Side-chain replacements in a minibinder against a Paenibacillus NTF2 family protein

A tryptophan on a β-strand marked the binding site of the target, a nuclear transport factor 2 (NTF2) family protein from Paenibacillus. Around it lay other aromatic residues, methionines, helical arginines and polar loops. All structures and binding effects described here were computed, and none was measured.

Target sequence: MVDVQLFLRRYNEVWNEPDAERRRRRIAELWTEEGAHYMETNAFVGHVAIEDRIRSTYERYVGTGEYIFEIDSSFNYHHDAVRLRWFMVPQSGGNVVAAGTVFILLDQYGRIQTDYQFSDAI

Starting binder sequence: MSEEKKEELKEILRKALGMSEEEAEAGLELLIKNKGSSNESAMIMFFFFFPDPPDNPEALLEVIERVKQ

Computed backbone of the complex, before any changes:
């Protein structure tokens, strides 16, 4: 049985991970080899593409020391699908500056086959 | 918002930010959805989901403001 809370922690951590080698390793543990990360008009398929997207996002928002990503405690899980919300918040504290919802389809081993990111109104 | 106004705003996104028609459509809908947020948050949301457009904050701000009208 998938430990959903551990999965969610690891998913959130990878977006905030400063070490490039640990980030690559975590991505390979989280997504299947042909795993796909979809958002609005973009698709990132396979570990290299997913790592590039996560790295550039980290560098732009988290690595600057300005923001961090957090997951809402409210999530849904059933039939190997996870629905979660995330927030981008200032590291200094204060109001959320960005939010989204991710719908995740897991394989039988609890790895991401596909995840779909949607923008949320804030 | 009228379809005419939507086309005008998408034209700004296409021409000034170099977005494709698909990107401009999705980008405008994201801004409409967030019309109640601050300009700073709207810009962050936009560049998070559309990270490839040229850095032209004045044009994006123009669209953000016109969506609120």
């Amino acid at each position: 049985m998938v430990d959903v809370q551990l999965f969610l922690r690891r998913y959130n951590e990878v977006w905030n991970e400063p070490d490039a080698e640990r980030r690559r390793r975590r991505i390979a543990e989280l997504w299947t080899e042909e795993g796909a990360h979809y958002m609005e008009t973009n698709a990132f398929v396979g570990h290299v593409a997913i790592e590039d997207r996560i790295r550039s996002t980290y560098e732009r928002y988290v690595g600057t020391g300005e923001y961090i990503f957090e997951i809402d405690s409210s999530f849904n899980y059933h039939h190997d699908a996870v629905r979660l919300r995330w927030f981008m918040v200032p590291q200094s504290g204060g109001n959320v500056v960005a939010a989204g919802t991710v719908f995740i389809l897991l394989d039988q081993y609890g790895r991401i086959q596909t995840d779909y990111q949607f923008s949320d109104a804030i | 918002m009228s379809e005419e106004k939507k086309e005008e705003l998408k034209e700004i996104l296409r021409k000034a930010l170099g977005m494709s028609e698909e990107e401009a459509e999705a980008g405008l809908e994201l801004l409409i959805k967030n019309k109640g947020s601050s300009n700073e948050s709207a810009m962050i949301m936009f560049f998070f989901f559309f990270p490839d457009p040229p850095d032209n904050p004045e044009a994006l701000l123009e669209v953000i403001e016109r969506v609120k009208q």

The 69-residue binder met the target mainly through its second and third helices. Each design was made from the best one so far, called the template, and compared with it. The starting binder was the first template.

Design 1. F48L shortened a helix 3 residue that touched target T57, Y61, F69, W86, M88 and Q117, and whose backbone hydrogen-bonded to R53 and Y61. Predicted binding was judged about equivalent to the template's, and the replacement was not kept. Leucine retained contact with target Y61 and W86 and the backbone bond to R53, while binder E40 gained a hydrogen bond to target Y67. A smaller nonpolar group apparently sufficed in this largely aromatic pocket.

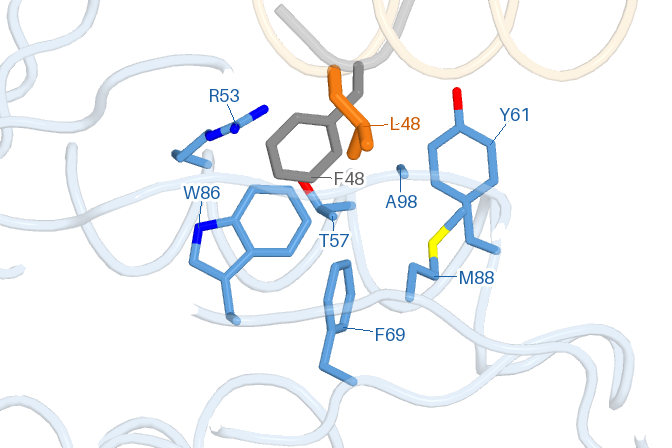
F48L near target Y61, F69 and W86, with the old side chain in gray, the new one in orange and target residues in blue. Throughout, dashed lines are the polar contacts of just the one model drawn; the text counts only contacts that most of the models share.

Design 2. F48W put a larger ring system in place of the phenylalanine contacting target Y61, F69 and W86. According to the structural model, it greatly decreased binding. No reliable pose was obtained, and the likely reason was that the pocket lacked room for an indole.

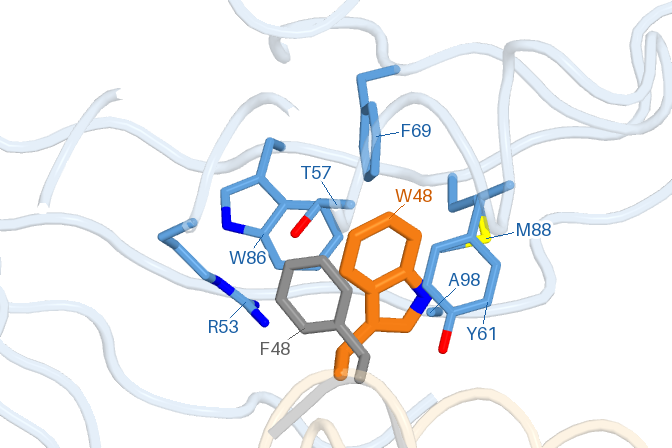
F48W laid onto the template's pose, with target Y61, F69, W86 and M88.

Design 3. F49I changed the next helix 3 residue, which lay against target E40, W86, Q117, F118 and S119. The variant was expected to grip the target far more loosely than the template, and it could not be placed with confidence. Isoleucine is hydrophobic but short and β-branched, so it probably could not cover the surface that a flat ring did.

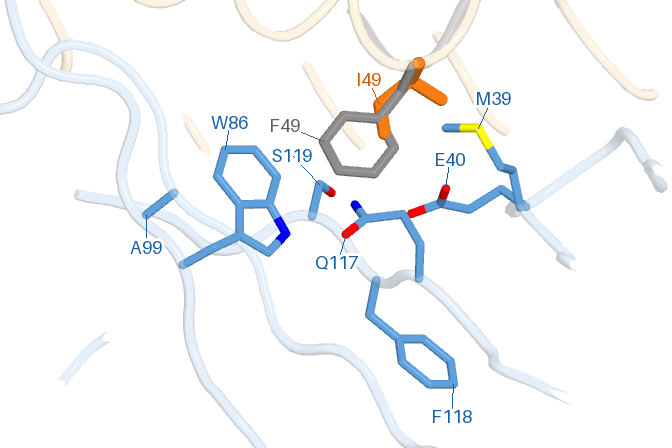
F49I with target E40, W86, Q117, F118 and S119.

Design 4. F48K introduced a positive charge where phenylalanine had touched target Y61, W86 and M88. The modelled interaction lost much of its strength, and the binder's position was left uncertain. Burying an ammonium group among nonpolar side chains, near target R53, was probably costly.

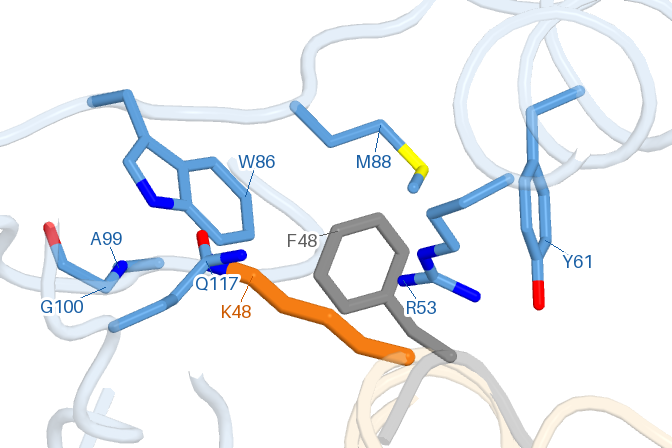
F48K laid onto the template's pose, with target R53, Y61, W86 and M88.

Design 5. M45L replaced a helix 3 methionine that rested against target A98 and I122. With leucine in place, predicted binding was weaker than for the template. The A98 contact remained, but that with I122 was lost, as was the contact of binder L30 with target S119. The position seemed to favor the reach and flexibility of an unbranched chain.

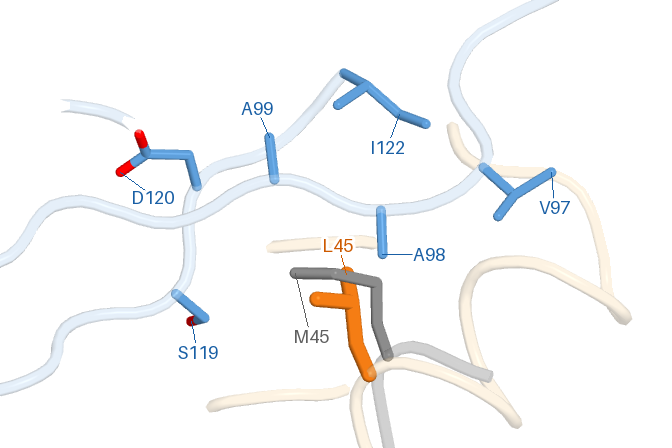
M45L with target A98, S119 and I122.

Design 6. E23H/I44Y changed a helix 2 glutamate touching target T41 and a helix 3 isoleucine touching target M88 and V97. Its predicted binding was judged far worse than the template's, and no dependable complex emerged. Crowding by the tyrosine was plausible, but this design alone could not separate the two replacements.

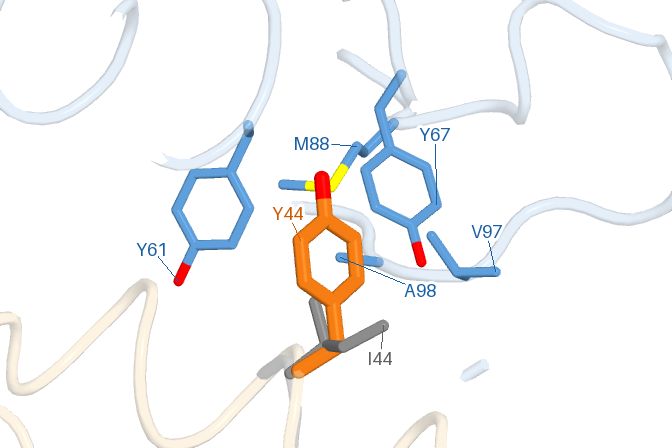
I44Y laid onto the template's pose, with target Y61, Y67, M88 and V97.

Design 7. F48Y added a hydroxyl to the ring that contacted target T57, Y61, F69, W86 and Q117. In the structural model, this sharply decreased binding and left the pose unresolved. The hydroxyl both lengthens the side chain and needs a hydrogen-bond partner, and the pocket may have accommodated neither demand.

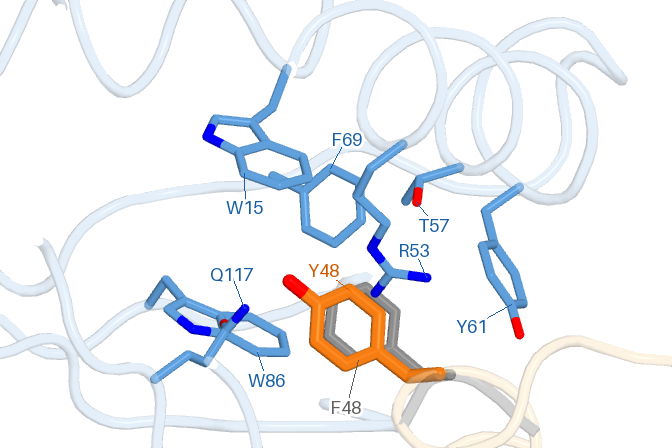
F48Y laid onto the template's pose, with target W15, Y61, F69, W86 and Q117.

Design 8. I44Y was made alone, removing the isoleucine that met target M88 and V97. The binder was predicted to hold the target far more loosely than the template did, with no trustworthy placement. This replacement was therefore enough to account for the loss in design 6, and the effect of E23H remained unknown. The ring was probably too bulky for the space.

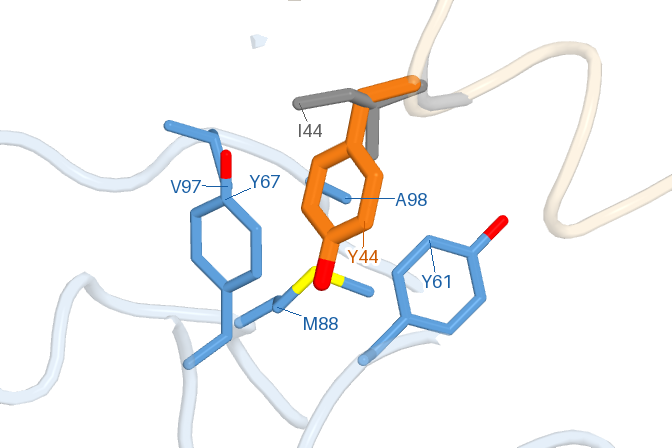
I44Y alone, laid onto the template's pose, with target Y61, Y67, M88 and V97.

Design 9. F48E placed a carboxylate at the position contacting target Y61, F69 and W86. The computed interaction was much weaker than the template's, and no settled pose was found. Nearby target R53 evidently offered no rescue. Together with the lysine result, this suggested that the pocket disfavored charge of either sign.

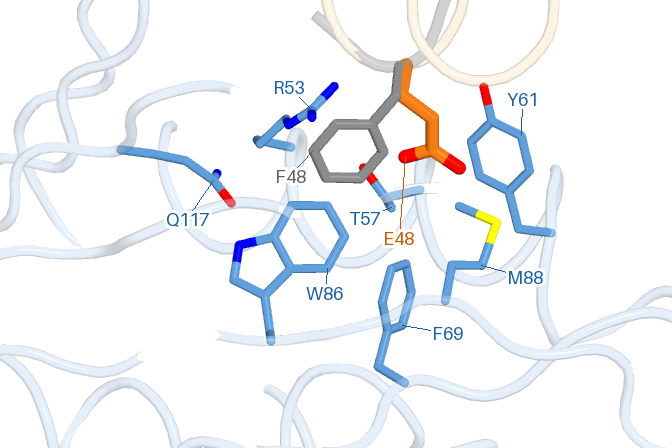
F48E laid onto the template's pose, with target R53, Y61, F69 and W86.

Design 10. F49L substituted leucine for the ring lying against target W86 and the Q117–S119 strand. With this replacement, predicted binding was far weaker than for the template, and the docking arrangement was uncertain. Leucine lacks β-branching yet fared like isoleucine, which pointed to the missing aromatic face as their shared problem.

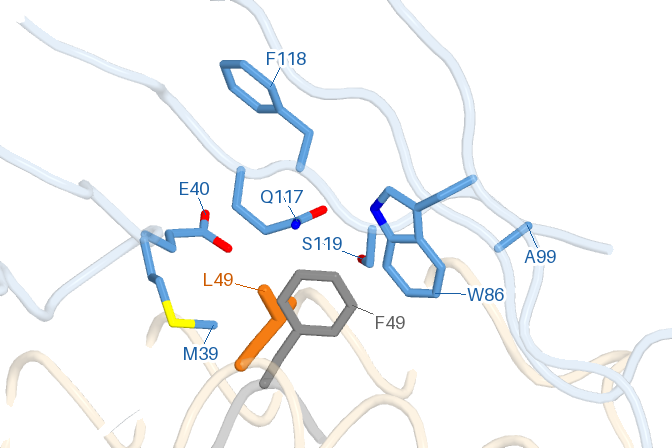
F49L with target W86, Q117, F118 and S119.

Design 11. F49H offered a smaller, polar ring in place of the phenylalanine touching target E40, W86 and F118. Its predicted binding was judged worse than the template's, though by less than for the aliphatic replacements. The pose was again unreliable, so any explanation was tentative. A flat imidazole may have partly mimicked phenylalanine while supplying too little nonpolar surface.

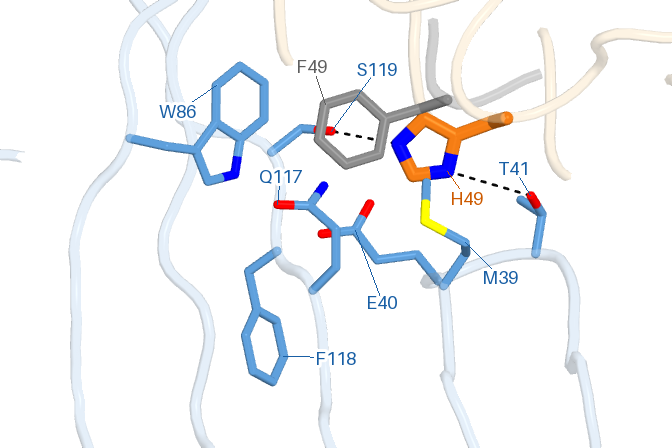
F49H with target E40, W86, Q117 and F118.

Design 12. M45A/F48P trimmed the methionine contacting target A98 and I122 and put proline at the position facing target Y61, F69 and W86. According to the model, the pair greatly decreased binding, and no credible pose resulted. Both replacements removed nonpolar surface, and proline could also have distorted helix 3, but their effects were not separated.

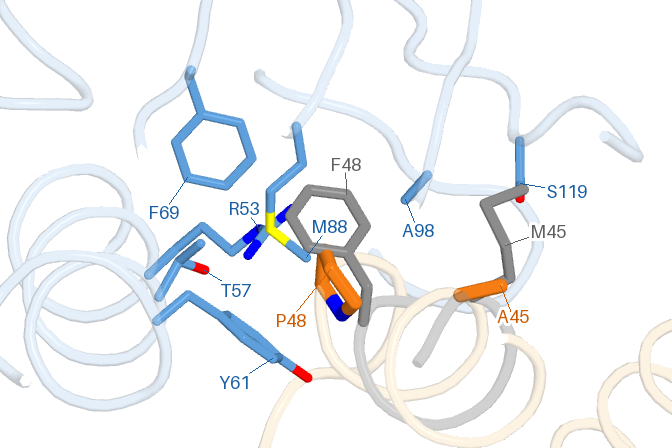
M45A/F48P with target Y61, F69, M88 and A98.

Design 13. A26T enlarged a helix 2 alanine that only grazed target E40 and T41. The variant was expected to grip about as tightly as the template and was not kept. Threonine made fuller contact with both residues, but extra contact with this polar loop apparently added little.

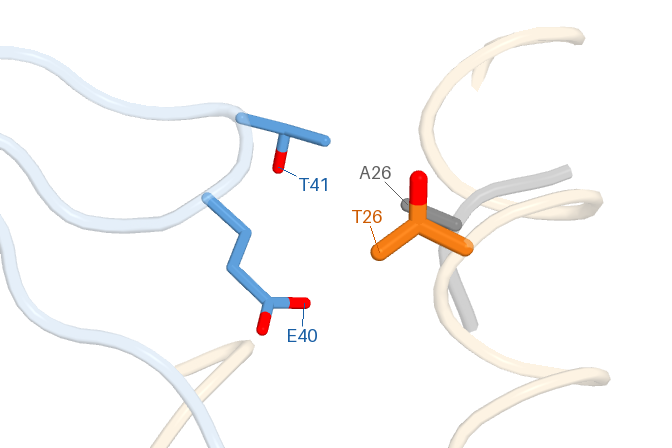
A26T with target E40 and T41.

Design 14. M45Q exchanged the methionine touching target A98 and I122 for a polar side chain of similar length. The modelled interaction gained strength, and this design became the template. Glutamine kept the A98 contact and hydrogen-bonded to the backbone of target A99 and D120. An unbranched chain ending in an amide probably suited the available backbone groups, which leucine could not have engaged in this way.

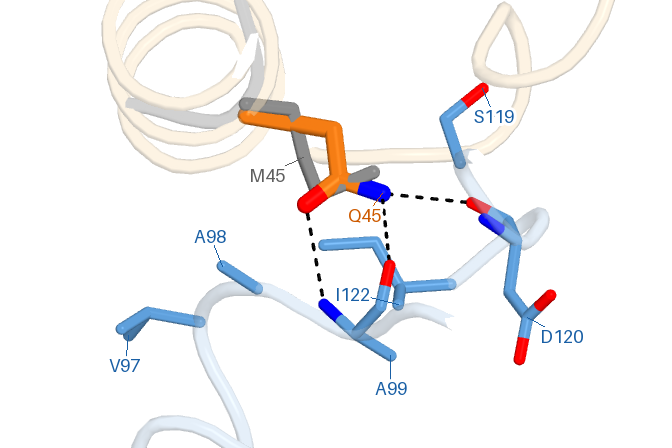
M45Q with target A98, A99, D120 and I122.

Design 15. E22R reversed the charge of a helix 2 residue that touched target T41. With arginine in place, predicted binding was stronger than for the M45Q template, and the replacement was carried forward. R22 still touched T41 and added a hydrogen bond to the backbone of target E40. Removing a negative charge near that glutamate may also have helped.

Other contacts shifted as well. Binder N34 gained contact with target A121, and binder S41 met target V97 and hydrogen-bonded to its backbone. Binder Q45 lost its bonds to A99 and D120, and the backbone of binder P51 lost one to target R60, so the gain could not be assigned to a single contact.

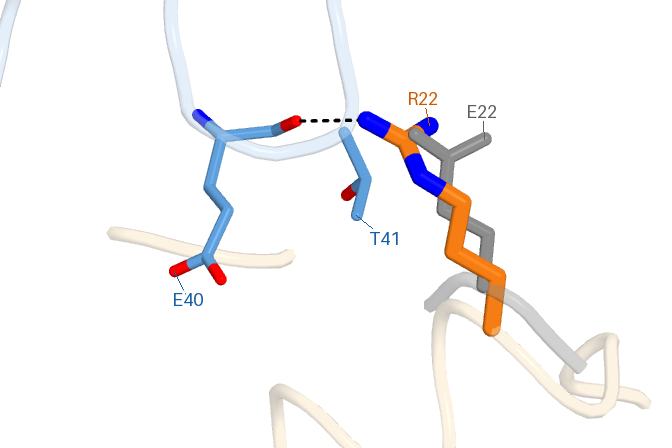
E22R with target E40 and T41.

Design 16. S41I/F49H changed two helix 3 residues: the serine bonded to the backbone of target V97, and the phenylalanine now touching target M39, W86, Q117, F118 and S119. Predicted binding was judged far worse than the template's, and the complex could not be modelled reliably. F49H had already been unfavorable alone on the earlier template. Isoleucine might have added crowding near V97, but its share was not isolated.

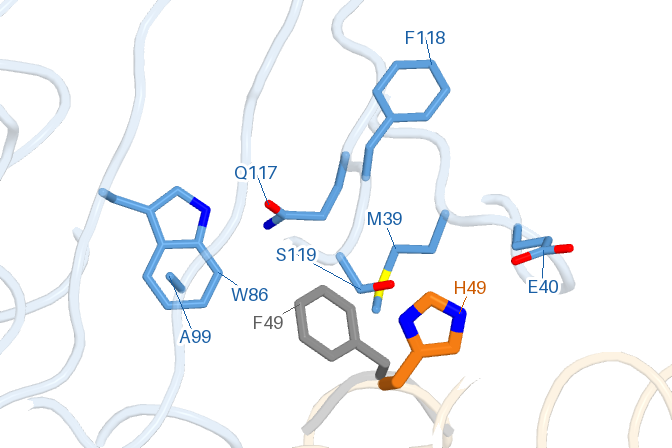
F49H laid onto the template's pose, with target M39, W86, Q117 and F118.

Design 17. E40Y/I44L altered the binder's own E40, a helix 3 residue hydrogen-bonded to target Y67, and the isoleucine now nestled among target Y61, Y67, M88 and V97. In the structural model, the pair greatly decreased binding and gave no dependable pose. Loss of the carboxylate, added ring bulk or the altered branching at position 44 could each have contributed.

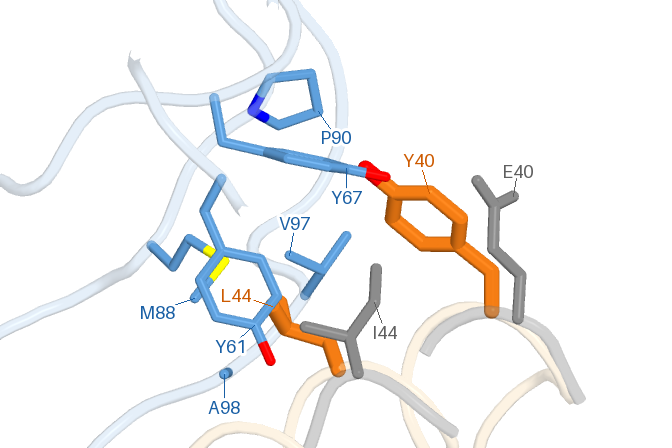
E40Y/I44L laid onto the template's pose, with target Y61, Y67, M88 and V97.

Design 18. I44F placed a nonpolar ring where isoleucine touched target Y61, Y67, M88 and V97. The binder was predicted to grip far more loosely than the template. Phenylalanine still reached Y61, Y67 and V97 but not M88. The backbone bond from binder F48 to target Y61 disappeared, as did a hydrogen bond from binder D52 to target N42. Since tyrosine had also been unfavorable, ring bulk was the likely cause, perhaps by displacing helix 3.

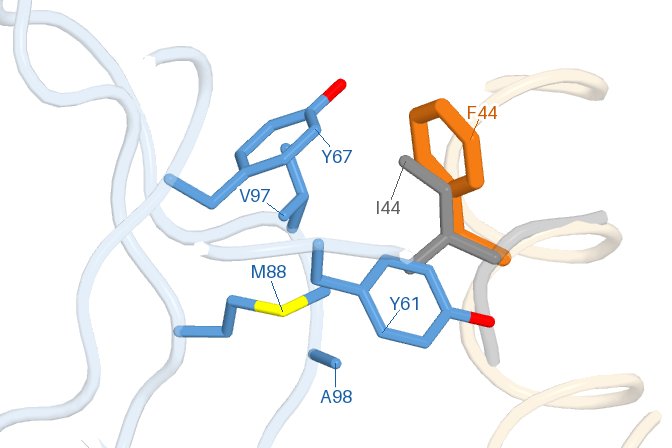
I44F with target Y61, Y67, M88 and V97.

Design 19. S41A/F47G reduced two helix 3 residues, the serine bonded to the backbone of target V97 and a phenylalanine lying against target R60. The computed interaction gained strength over the template, and both replacements were kept. A41 retained the V97 contact without the hydrogen bond, the backbone of G47 hydrogen-bonded to R60, and binder Q45 lost a contact with target I122. Alanine may have stabilized the helix, and removing the ring may have let R60 approach the backbone, but neither replacement was tested alone.

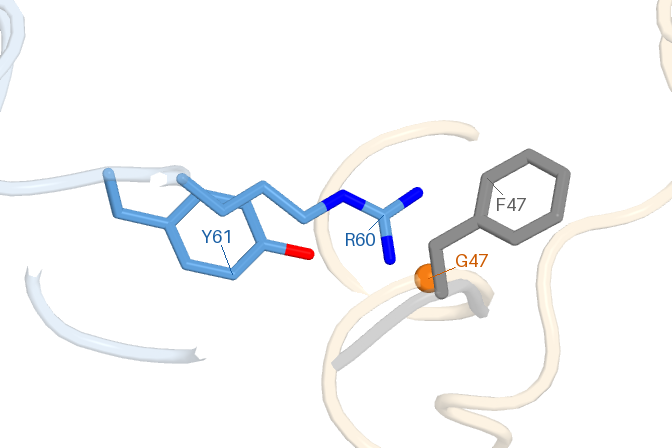
F47G with target R60 and Y61.

The best design overall was design 19, which carried E22R/S41A/M45Q/F47G. It had a confidently modelled interface and was predicted to bind far better than the starting binder.

Final binder sequence: MSEEKKEELKEILRKALGMSEREAEAGLELLIKNKGSSNEAAMIQFGFFFPDPPDNPEALLEVIERVKQ

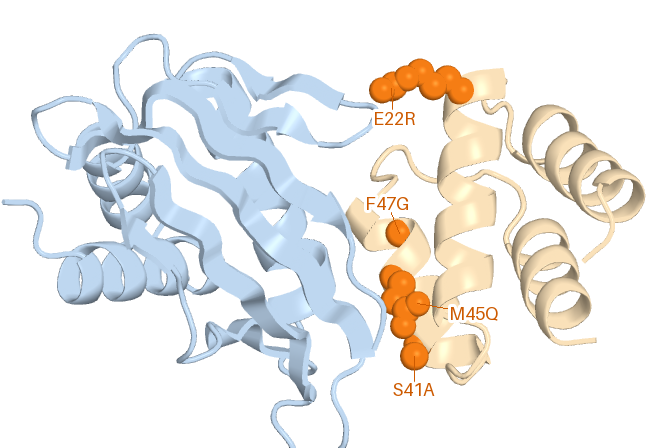
The final complex, with the target in pale blue, the binder in pale orange and the side chains that differ from the start as orange spheres.

The predictions favored an interface built on three nonpolar residues of binder helix 3. Position 48, facing target Y61, F69, W86 and M88, needed a hydrophobic side chain no larger than phenylalanine; leucine was tolerated, whereas tyrosine, tryptophan and either charge were not. Position 49, against target M39, W86, Q117 and S119, favored phenylalanine over both aliphatic chains and histidine. Position 44, among target Y61, Y67, M88 and V97, favored isoleucine over aromatic rings.

Around this core, the predictions favored polar groups able to reach the target's backbone. Glutamine was preferred at binder position 45, although its partner varied between models and was V97 in the final one. Arginine was preferred at position 22, beside target E40 and T41. Binder K33 and N34, which were never varied, hydrogen-bonded to target S119 and I122, respectively. Small residues at binder positions 41 and 47 were favored as a pair. The changes to avoid, on these predictions, were added ring bulk at 44 or 48, charge at 48, branched leucine at 45 and loss of the phenyl ring at 49.